Client: The target is the bacterial endoribonuclease YbeY: MKPIVNQVIAEPFQPLLHSFPFEPVVQAVLAQQGINKQVELSIVIDDDDYLRQLNLDYRGIDASTDVLSFPSNELDPDSNAEYIGDIIISYPTALRQAENSGHHVNNEITLLITHGVLHLLGYDHATPDEKDRMWKAQSEILKSLSCDLGRVPGEEADLG

My starting minibinder is: QSAEDLIEILRILIRALIAIRRLLPEIKENGDPDSEEEIEFLRWLRRRIREAIRELAMELQRV

Modelled complex:
């Protein structure tokens, strides 16, 4: 089943992402995770100020970040799809990270969506064992998408 | 309706949705039996906000 991806892309970034394959990326994560039910989520692409405010409000950190993930905690019996949560990404931070690593920003966005969806599905990386499991799932998904990165995925300190 | 206006509304709705998800466990953990109406109202509101996000995000893709 195709995921329902509510795309909330701030106007400056819309021409940069109008052809970006949001649904195929999410689908690749769901398929690798063996999820066959209908899923819905929101992906927000915005600026550093938006991410900074959310990070301050919900993490107590007055700084921007590349991605924040807000899992859903309850089922909705009136919905045909399970809403798994929201992924919020800073395009300017993603661009800087992609440039520093030597790959296209679209590959960075693919990485951040993959990482965010895994978090919505219950992955964490607070311990070395959790980090290793998440990193392995991430690597398989990125390989299936032919997503070429300039550095090893999951080695970054910045978490959403 | 302009794309900028839709994005601003969606930002507000996303923040509201996140706030409800944080608030619901806190109300349940307090154990007040009179909280059940508040919990059901917040669940209803969360559903309405989620539906609005889907509808407006679809409209944004047309603009």
């Amino acid at each position: 089943m195709k995921p329902i991806v509510n795309q909330v892309i701030a106007e400056p970034f819309q021409p940069l992402l109008h052809s970006f394959p949001f649904e195929p990326v999410v689908q690749a994560v769901l398929a690798q995770q063996g999820i066959n039910k209908q899923v819905e989520l929101s992906i927000v692409i915005d600026d550093d100020d938006y991410l900074r405010q959310l990070n301050l409000d919900y993490r107590g950190i007055d700084a921007s970040t590349d991605v924040l993930s807000f899992p859903s905690n309850e089922l909705d019996p009136d919905s045909n799809a399970e809403y798994i949560g929201d992924i919020i990404i800073s395009y300017p931070t993603a661009l800087r990270q992609a440039e520093n690593s030597g790959h296209h920003v679209n590959n960075e966005i693919t990485l951040l969506i993959t990482h965010g969806v895994l978090h919505l599905l219950g992955y964490d990386h607070a311990t070395p064992d959790e980090k290793d499991r998440m990193w392995k799932a991430q690597s398989e998904i990125l390989k299936s998408l032919s997503c070429d990165l300039g550095r090893v995925p999951g080695e970054e300190a910045d978490l959403g | 309706q302009s794309a900028e206006d839709l994005i601003e509304i969606l930002r507000i709705l996303i923040r509201a949705l996140i706030a409800i998800r944080r608030l619901l466990p806190e109300i349940k953990e307090n154990g007040d039996p009179d909280s059940e109406e508040e919990i059901e109202f917040l669940r209803w509101l969360r559903r309405r906000i989620r539906e609005a996000i889907r509808e407006l995000a679809m409209e944004l893709q047309r603009v």

Consultant: All structures and binding effects here are computed, not measured.

Client: Is L10I/R15Q a gain-of-affinity change?

Consultant: No, it reduces predicted affinity. Both mutations lie in the binder's first helix. I10 still rests on target V8, and Q15 on target L54, but neutral glutamine gives up the salt bridge to target D57. That loss or isoleucine's different shape could be responsible. The starting design remains the template.

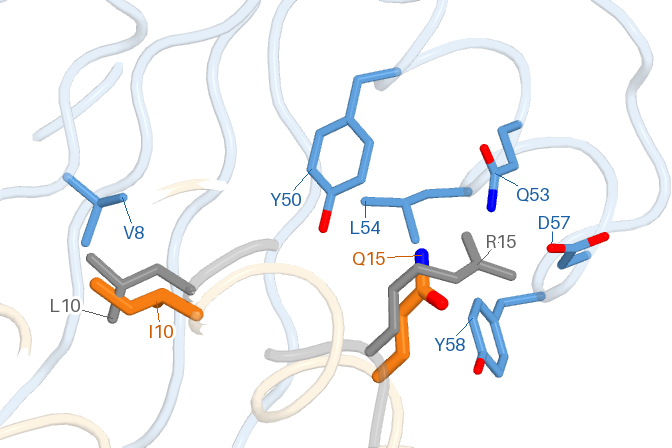
L10I and R15Q near target V8, L54 and D57, with old side chains gray, new ones orange and target residues blue. In every panel, a dashed line is a polar contact in that particular model; the text counts only contacts that most of the models share.

Client: Tell me whether A3V/R46L affects how the binder binds YbeY.

Consultant: It doesn't appear to in the model. The larger V3 settles against target E11, which alanine only grazed. In the second helix, L46 loses arginine's salt bridge to target E74, while binder L24 moves against that residue. The bridge may be dispensable, or the effects may cancel. Neither mutation is kept.

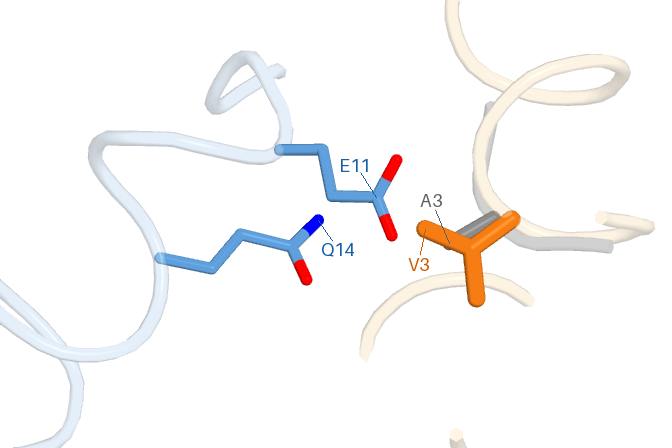
A3V beside target E11 and Q14.

Client: Is this binder improved by I7V/I18L/Q61R?

Consultant: It appears so, by prediction. R61, near the binder's C-terminus, trades a hydrogen bond to target Q7 for packing there and a salt bridge with target E23. L18 keeps the hydrophobic contact with target Y58 and F70, and the smaller V7 holds target A10 but releases E11. The new charge pair is a plausible contributor, though no mutation is isolated. This variant becomes the template.

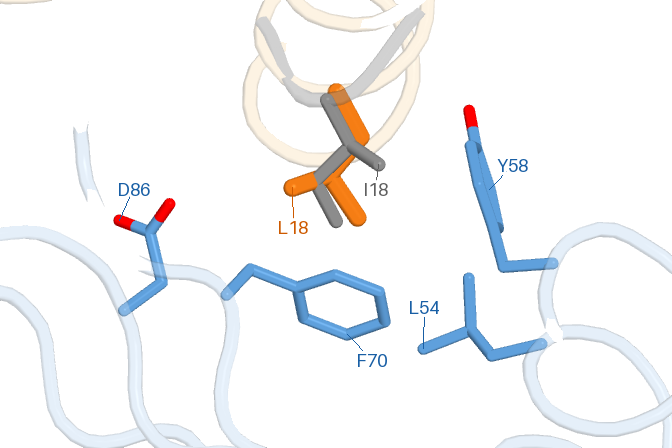
I18L among target L54, Y58, F70 and D86.

Client: Before I put E4K/R11K on the order sheet, does it hurt binding?

Consultant: No, it is predicted to help. Binder E4 sat against target E11, acid against acid; K4 removes that like-charge pairing while hardly making contact. K11 preserves arginine's salt bridge to target D46 and its packing on target Y50. Binder V7 also shifts from target A10 to I9. Relieved repulsion is a reasonable guess, but either lysine could contribute. Both go into the template.

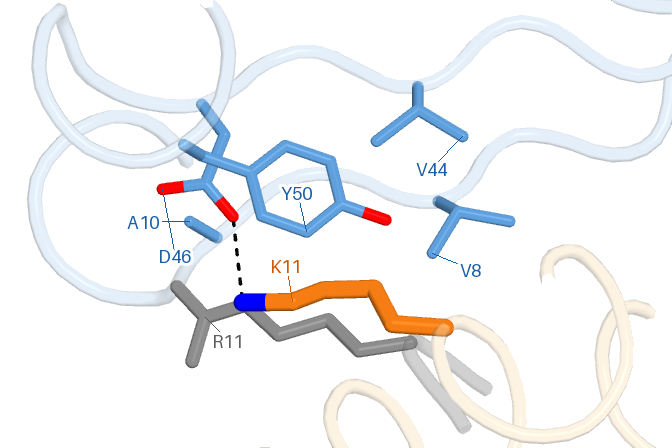
R11K near target V44, D46 and Y50.

Client: Can V7L/I14K out-bind the template?

Consultant: No, it falls far short in the prediction, with no reliable bound arrangement to inspect. In the template, V7 lies against target I9, and I14 against target D86. Lysine might seem a good partner for that acid, but target V8 and V44 are nearby, so burying a charge may be costly. The longer leucine could also interfere.

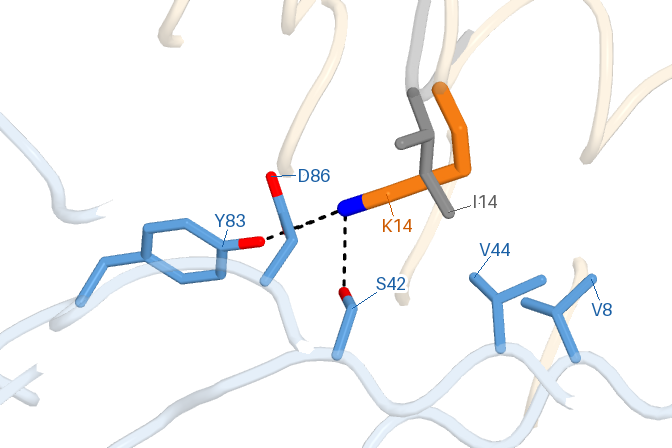
I14K with target V8, V44 and D86.

Client: Summarise the binding consequence of I20L/E51S/R54K.

Consultant: Reduced predicted binding. Binder positions 20 and 51 have no consistent target contact before or after. In the second helix, K54 still leans on target I4 but loses the salt bridge to target E40, perhaps because lysine reaches less far than arginine. That is the visible suspect, although the other mutations could affect the binder's fold.

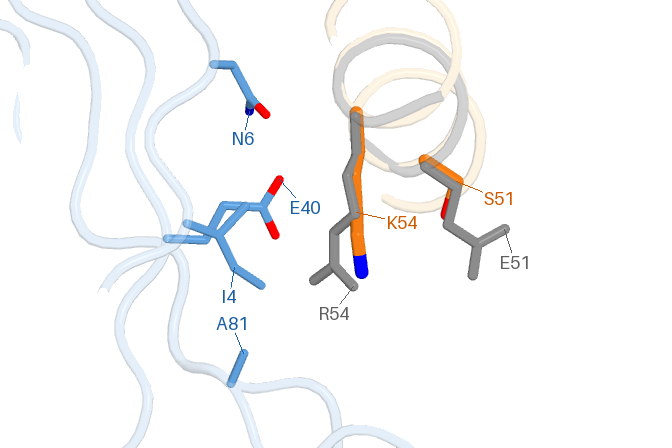
R54K and E51S with target I4, N6 and E40.

Client: Does K11L/L17W/R54Y gain affinity?

Consultant: No, predicted affinity drops sharply. L11 packs against target V8, D46 and Y50 but cannot pair with D46's charge. Y54 likewise keeps target I4 and loses the E40 bridge. Bulky W17 stays on target Y83, while nearby binder R21 slips off target S72. Hydrophobic contact seems a poor replacement for these charge pairs.

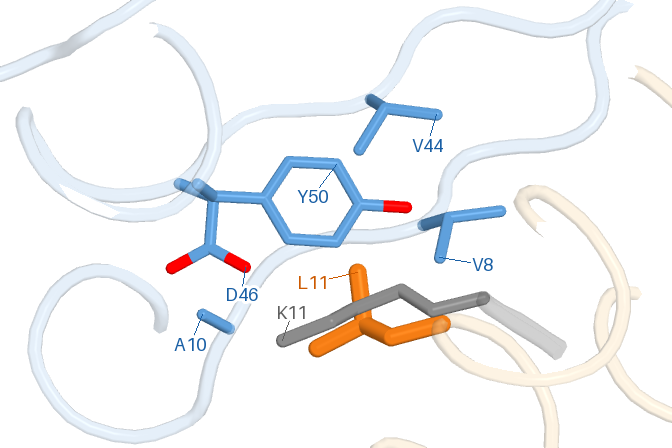
K11L near target V8, D46 and Y50.

Client: Does R15I/I53V/R61L affect binding?

Consultant: It doesn't appear to, as modelled, so the template stays. V53 keeps its contact with target N6. I15 and L61 only brush the target, giving up salt bridges to its D57 and E23. The contacts don't explain the tie, but it cautions against crediting either bridge for the earlier outcomes.

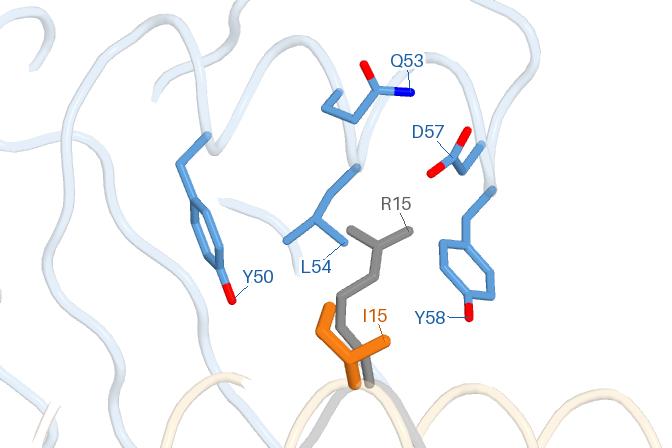
R15I beside target Y50, L54, D57 and Y58.

Client: Is the binder improved by A16I/R21Q?

Consultant: It appears not; the prediction is about the same. Binder position 16 stays clear of the target. Q21 still rests on target S72, but loses arginine's salt bridge to D86 and hydrogen bond to the F70 backbone. Those well-connected contacts seem less essential than they look. Neither mutation is kept.

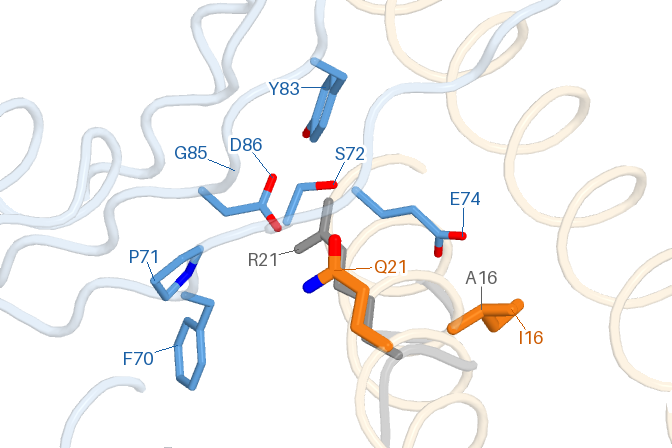
R21Q and A16I with target F70, S72 and D86.

Client: Before I order V7W/A57S, does it hurt binding?

Consultant: Yes, predicted binding suffers badly. W7 leaves target I9 and lies against V8 and Q14 instead. In the second helix, polar S57 only skims target N6, where alanine packed. The large ring may not suit this stretch, or the hydroxyl may spoil a close fit.

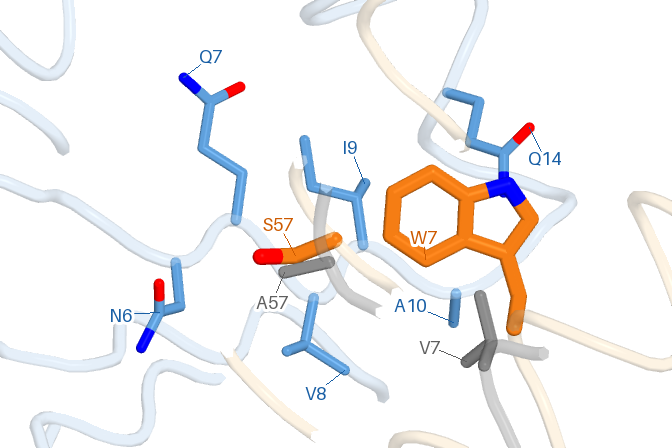
V7W and A57S along target N6, V8, I9 and Q14.

Client: Can V7A/L17K out-bind the template?

Consultant: No, it roughly ties in the prediction and isn't adopted. A7 makes only glancing contact around target I9. K17 keeps its packing on target Y83, adds a hydrogen bond there and forms a salt bridge with target D86, while binder R21 loses its own. The lysine may simply take over arginine's role.

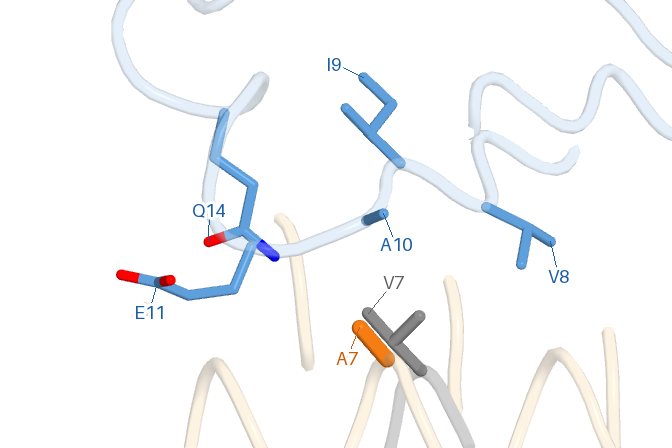
V7A near target V8, I9, A10 and E11.

Client: What is the binding consequence of K4Y/R21H/R22G?

Consultant: Reduced binding is predicted. Y4, like lysine, scarcely reaches target E11. H21 touches target S72 and Y83 but loses the D86 bridge. G22 gives up packing on target Y58 and a hydrogen bond to the D57 backbone. Since the Q21 variant tolerated losing that bridge, I suspect the glycine, which also tends to destabilise helices.

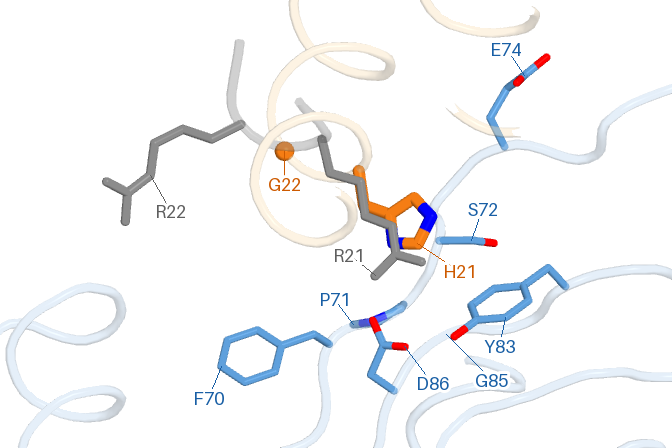
R21H and R22G with target F70, S72, Y83 and D86.

Client: Is I14V/R21H/R50Y a gain-of-affinity combination?

Consultant: No, it greatly reduces predicted affinity. The smaller V14 contacts target V44 rather than D86, while H21 manages a hydrogen bond to D86. Binder Y50 keeps target Y83 but loses the salt bridge to D76. Removing a positive charge from beside that acidic loop may be costly, though all three mutations remain suspects.

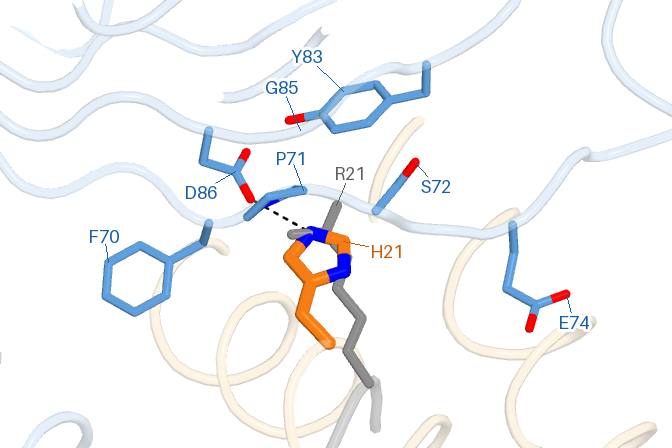
R21H among target F70, S72 and D86.

Client: Tell me whether I14L/A19V affects binding.

Consultant: It doesn't appear to in the model, so the template stands. L14 lightly touches target V8, V44 and D86, among others, and V19 grazes target Y58 as alanine did. Leucine matches isoleucine's size and hydrophobicity, which may be what position 14 needs.

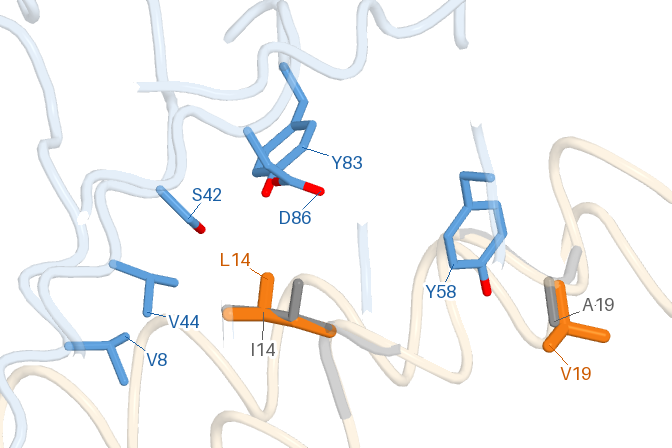
I14L and A19V near target V8, V44, Y58 and D86.

Client: Is the binder improved by A3E/L17Y?

Consultant: It appears not; predicted binding worsens. E3 hardly touches target Q14, but brings another acid to an acidic surface. Y17 stays on target Y83, while binder R21 shifts away from target S72 and D86. As with tryptophan, a ring at 17 may crowd its neighbour, although R21's lost contacts alone wouldn't explain the decline.

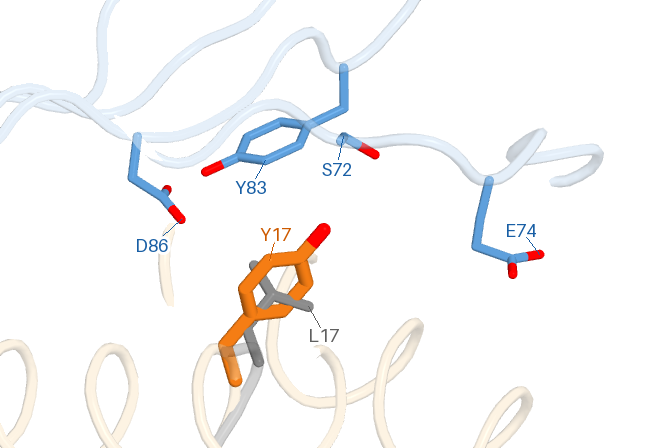
L17Y beside target S72, Y83 and D86.

Client: Before K11D/I14M/R47Y goes on the order sheet, does it hurt binding?

Consultant: Yes, it suffers heavily in the prediction. D11 replaces the salt bridge to target D46 with a like-charge encounter. Y47 hydrogen-bonds to target D76 and D78, where arginine formed salt bridges. M14 spreads across target V8, S42, V44 and D86, but the extra packing doesn't rescue the variant. Poorer charge matching is the likely cause.

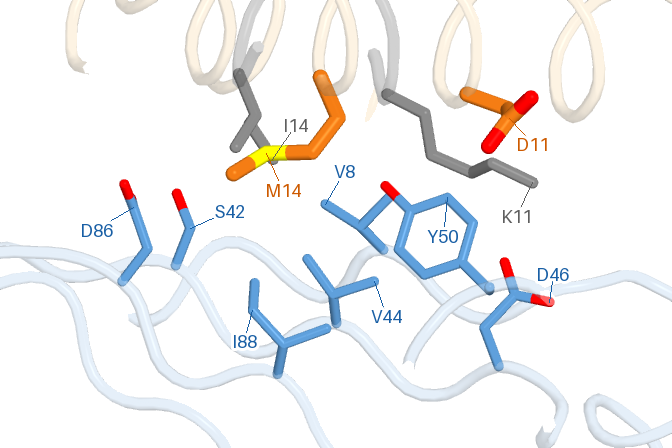
K11D and I14M near target V8, V44, D46 and D86.

Client: Can I14R/R54L/R61W out-bind the template?

Consultant: No, it is predicted to fall far short, and no dependable pose emerges. R14 puts a charge in the partly hydrophobic site near target D86, while L54 and W61 remove the partners of target E40 and E23. It echoes the I14K variant, but the causes can't be separated.

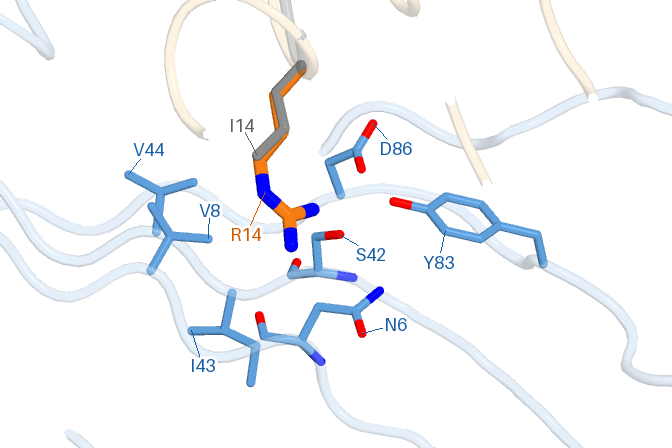
I14R, laid onto the template's pose, near target V8, V44 and D86.

Client: Which design is best overall?

Consultant: The template carrying E4K/I7V/R11K/I18L/Q61R, with a confidently modelled interface and far better predicted binding than the start: QSAKDLVEILKILIRALLAIRRLLPEIKENGDPDSEEEIEFLRWLRRRIREAIRELAMELRRV

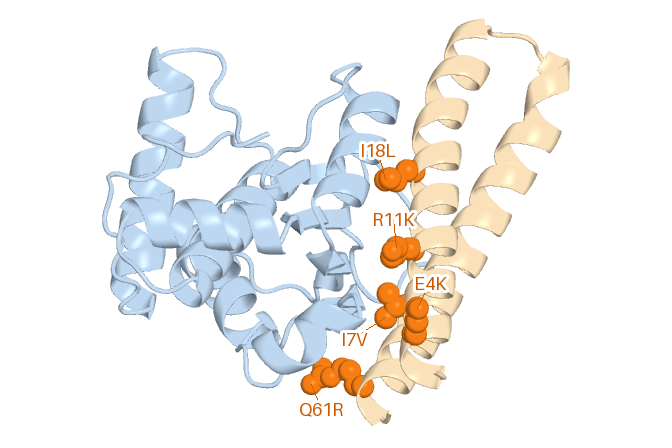
The final complex, with the target pale blue, the binder pale orange and side chains that differ from the start as orange spheres.

Client: What does YbeY want from a binder?

Consultant: The predictions favor modest hydrophobic side chains flanked by positive ones, though every variant combines mutations, so individual roles are inferred. On the first helix, that means valine or alanine at 7, leucine at 10 against target V8, isoleucine or leucine at 14, and leucine at 18 against target Y58 and F70. Leucine or lysine suits 17, and the second helix meets target N6 with small aliphatic residues at 53 and 57.

They also favor lysine or arginine at 11 for target D46, arginine at 22 by target Y58, arginines at 47 and 50 for the D76/D78 loop, and arginine at 54 for target E40. The salt bridges from binder 15, 21, 46 and 61 look more negotiable. Avoid acids at 3, 4 and 11, positive charge at 14, large rings at 7 and 17, and glycine at 22.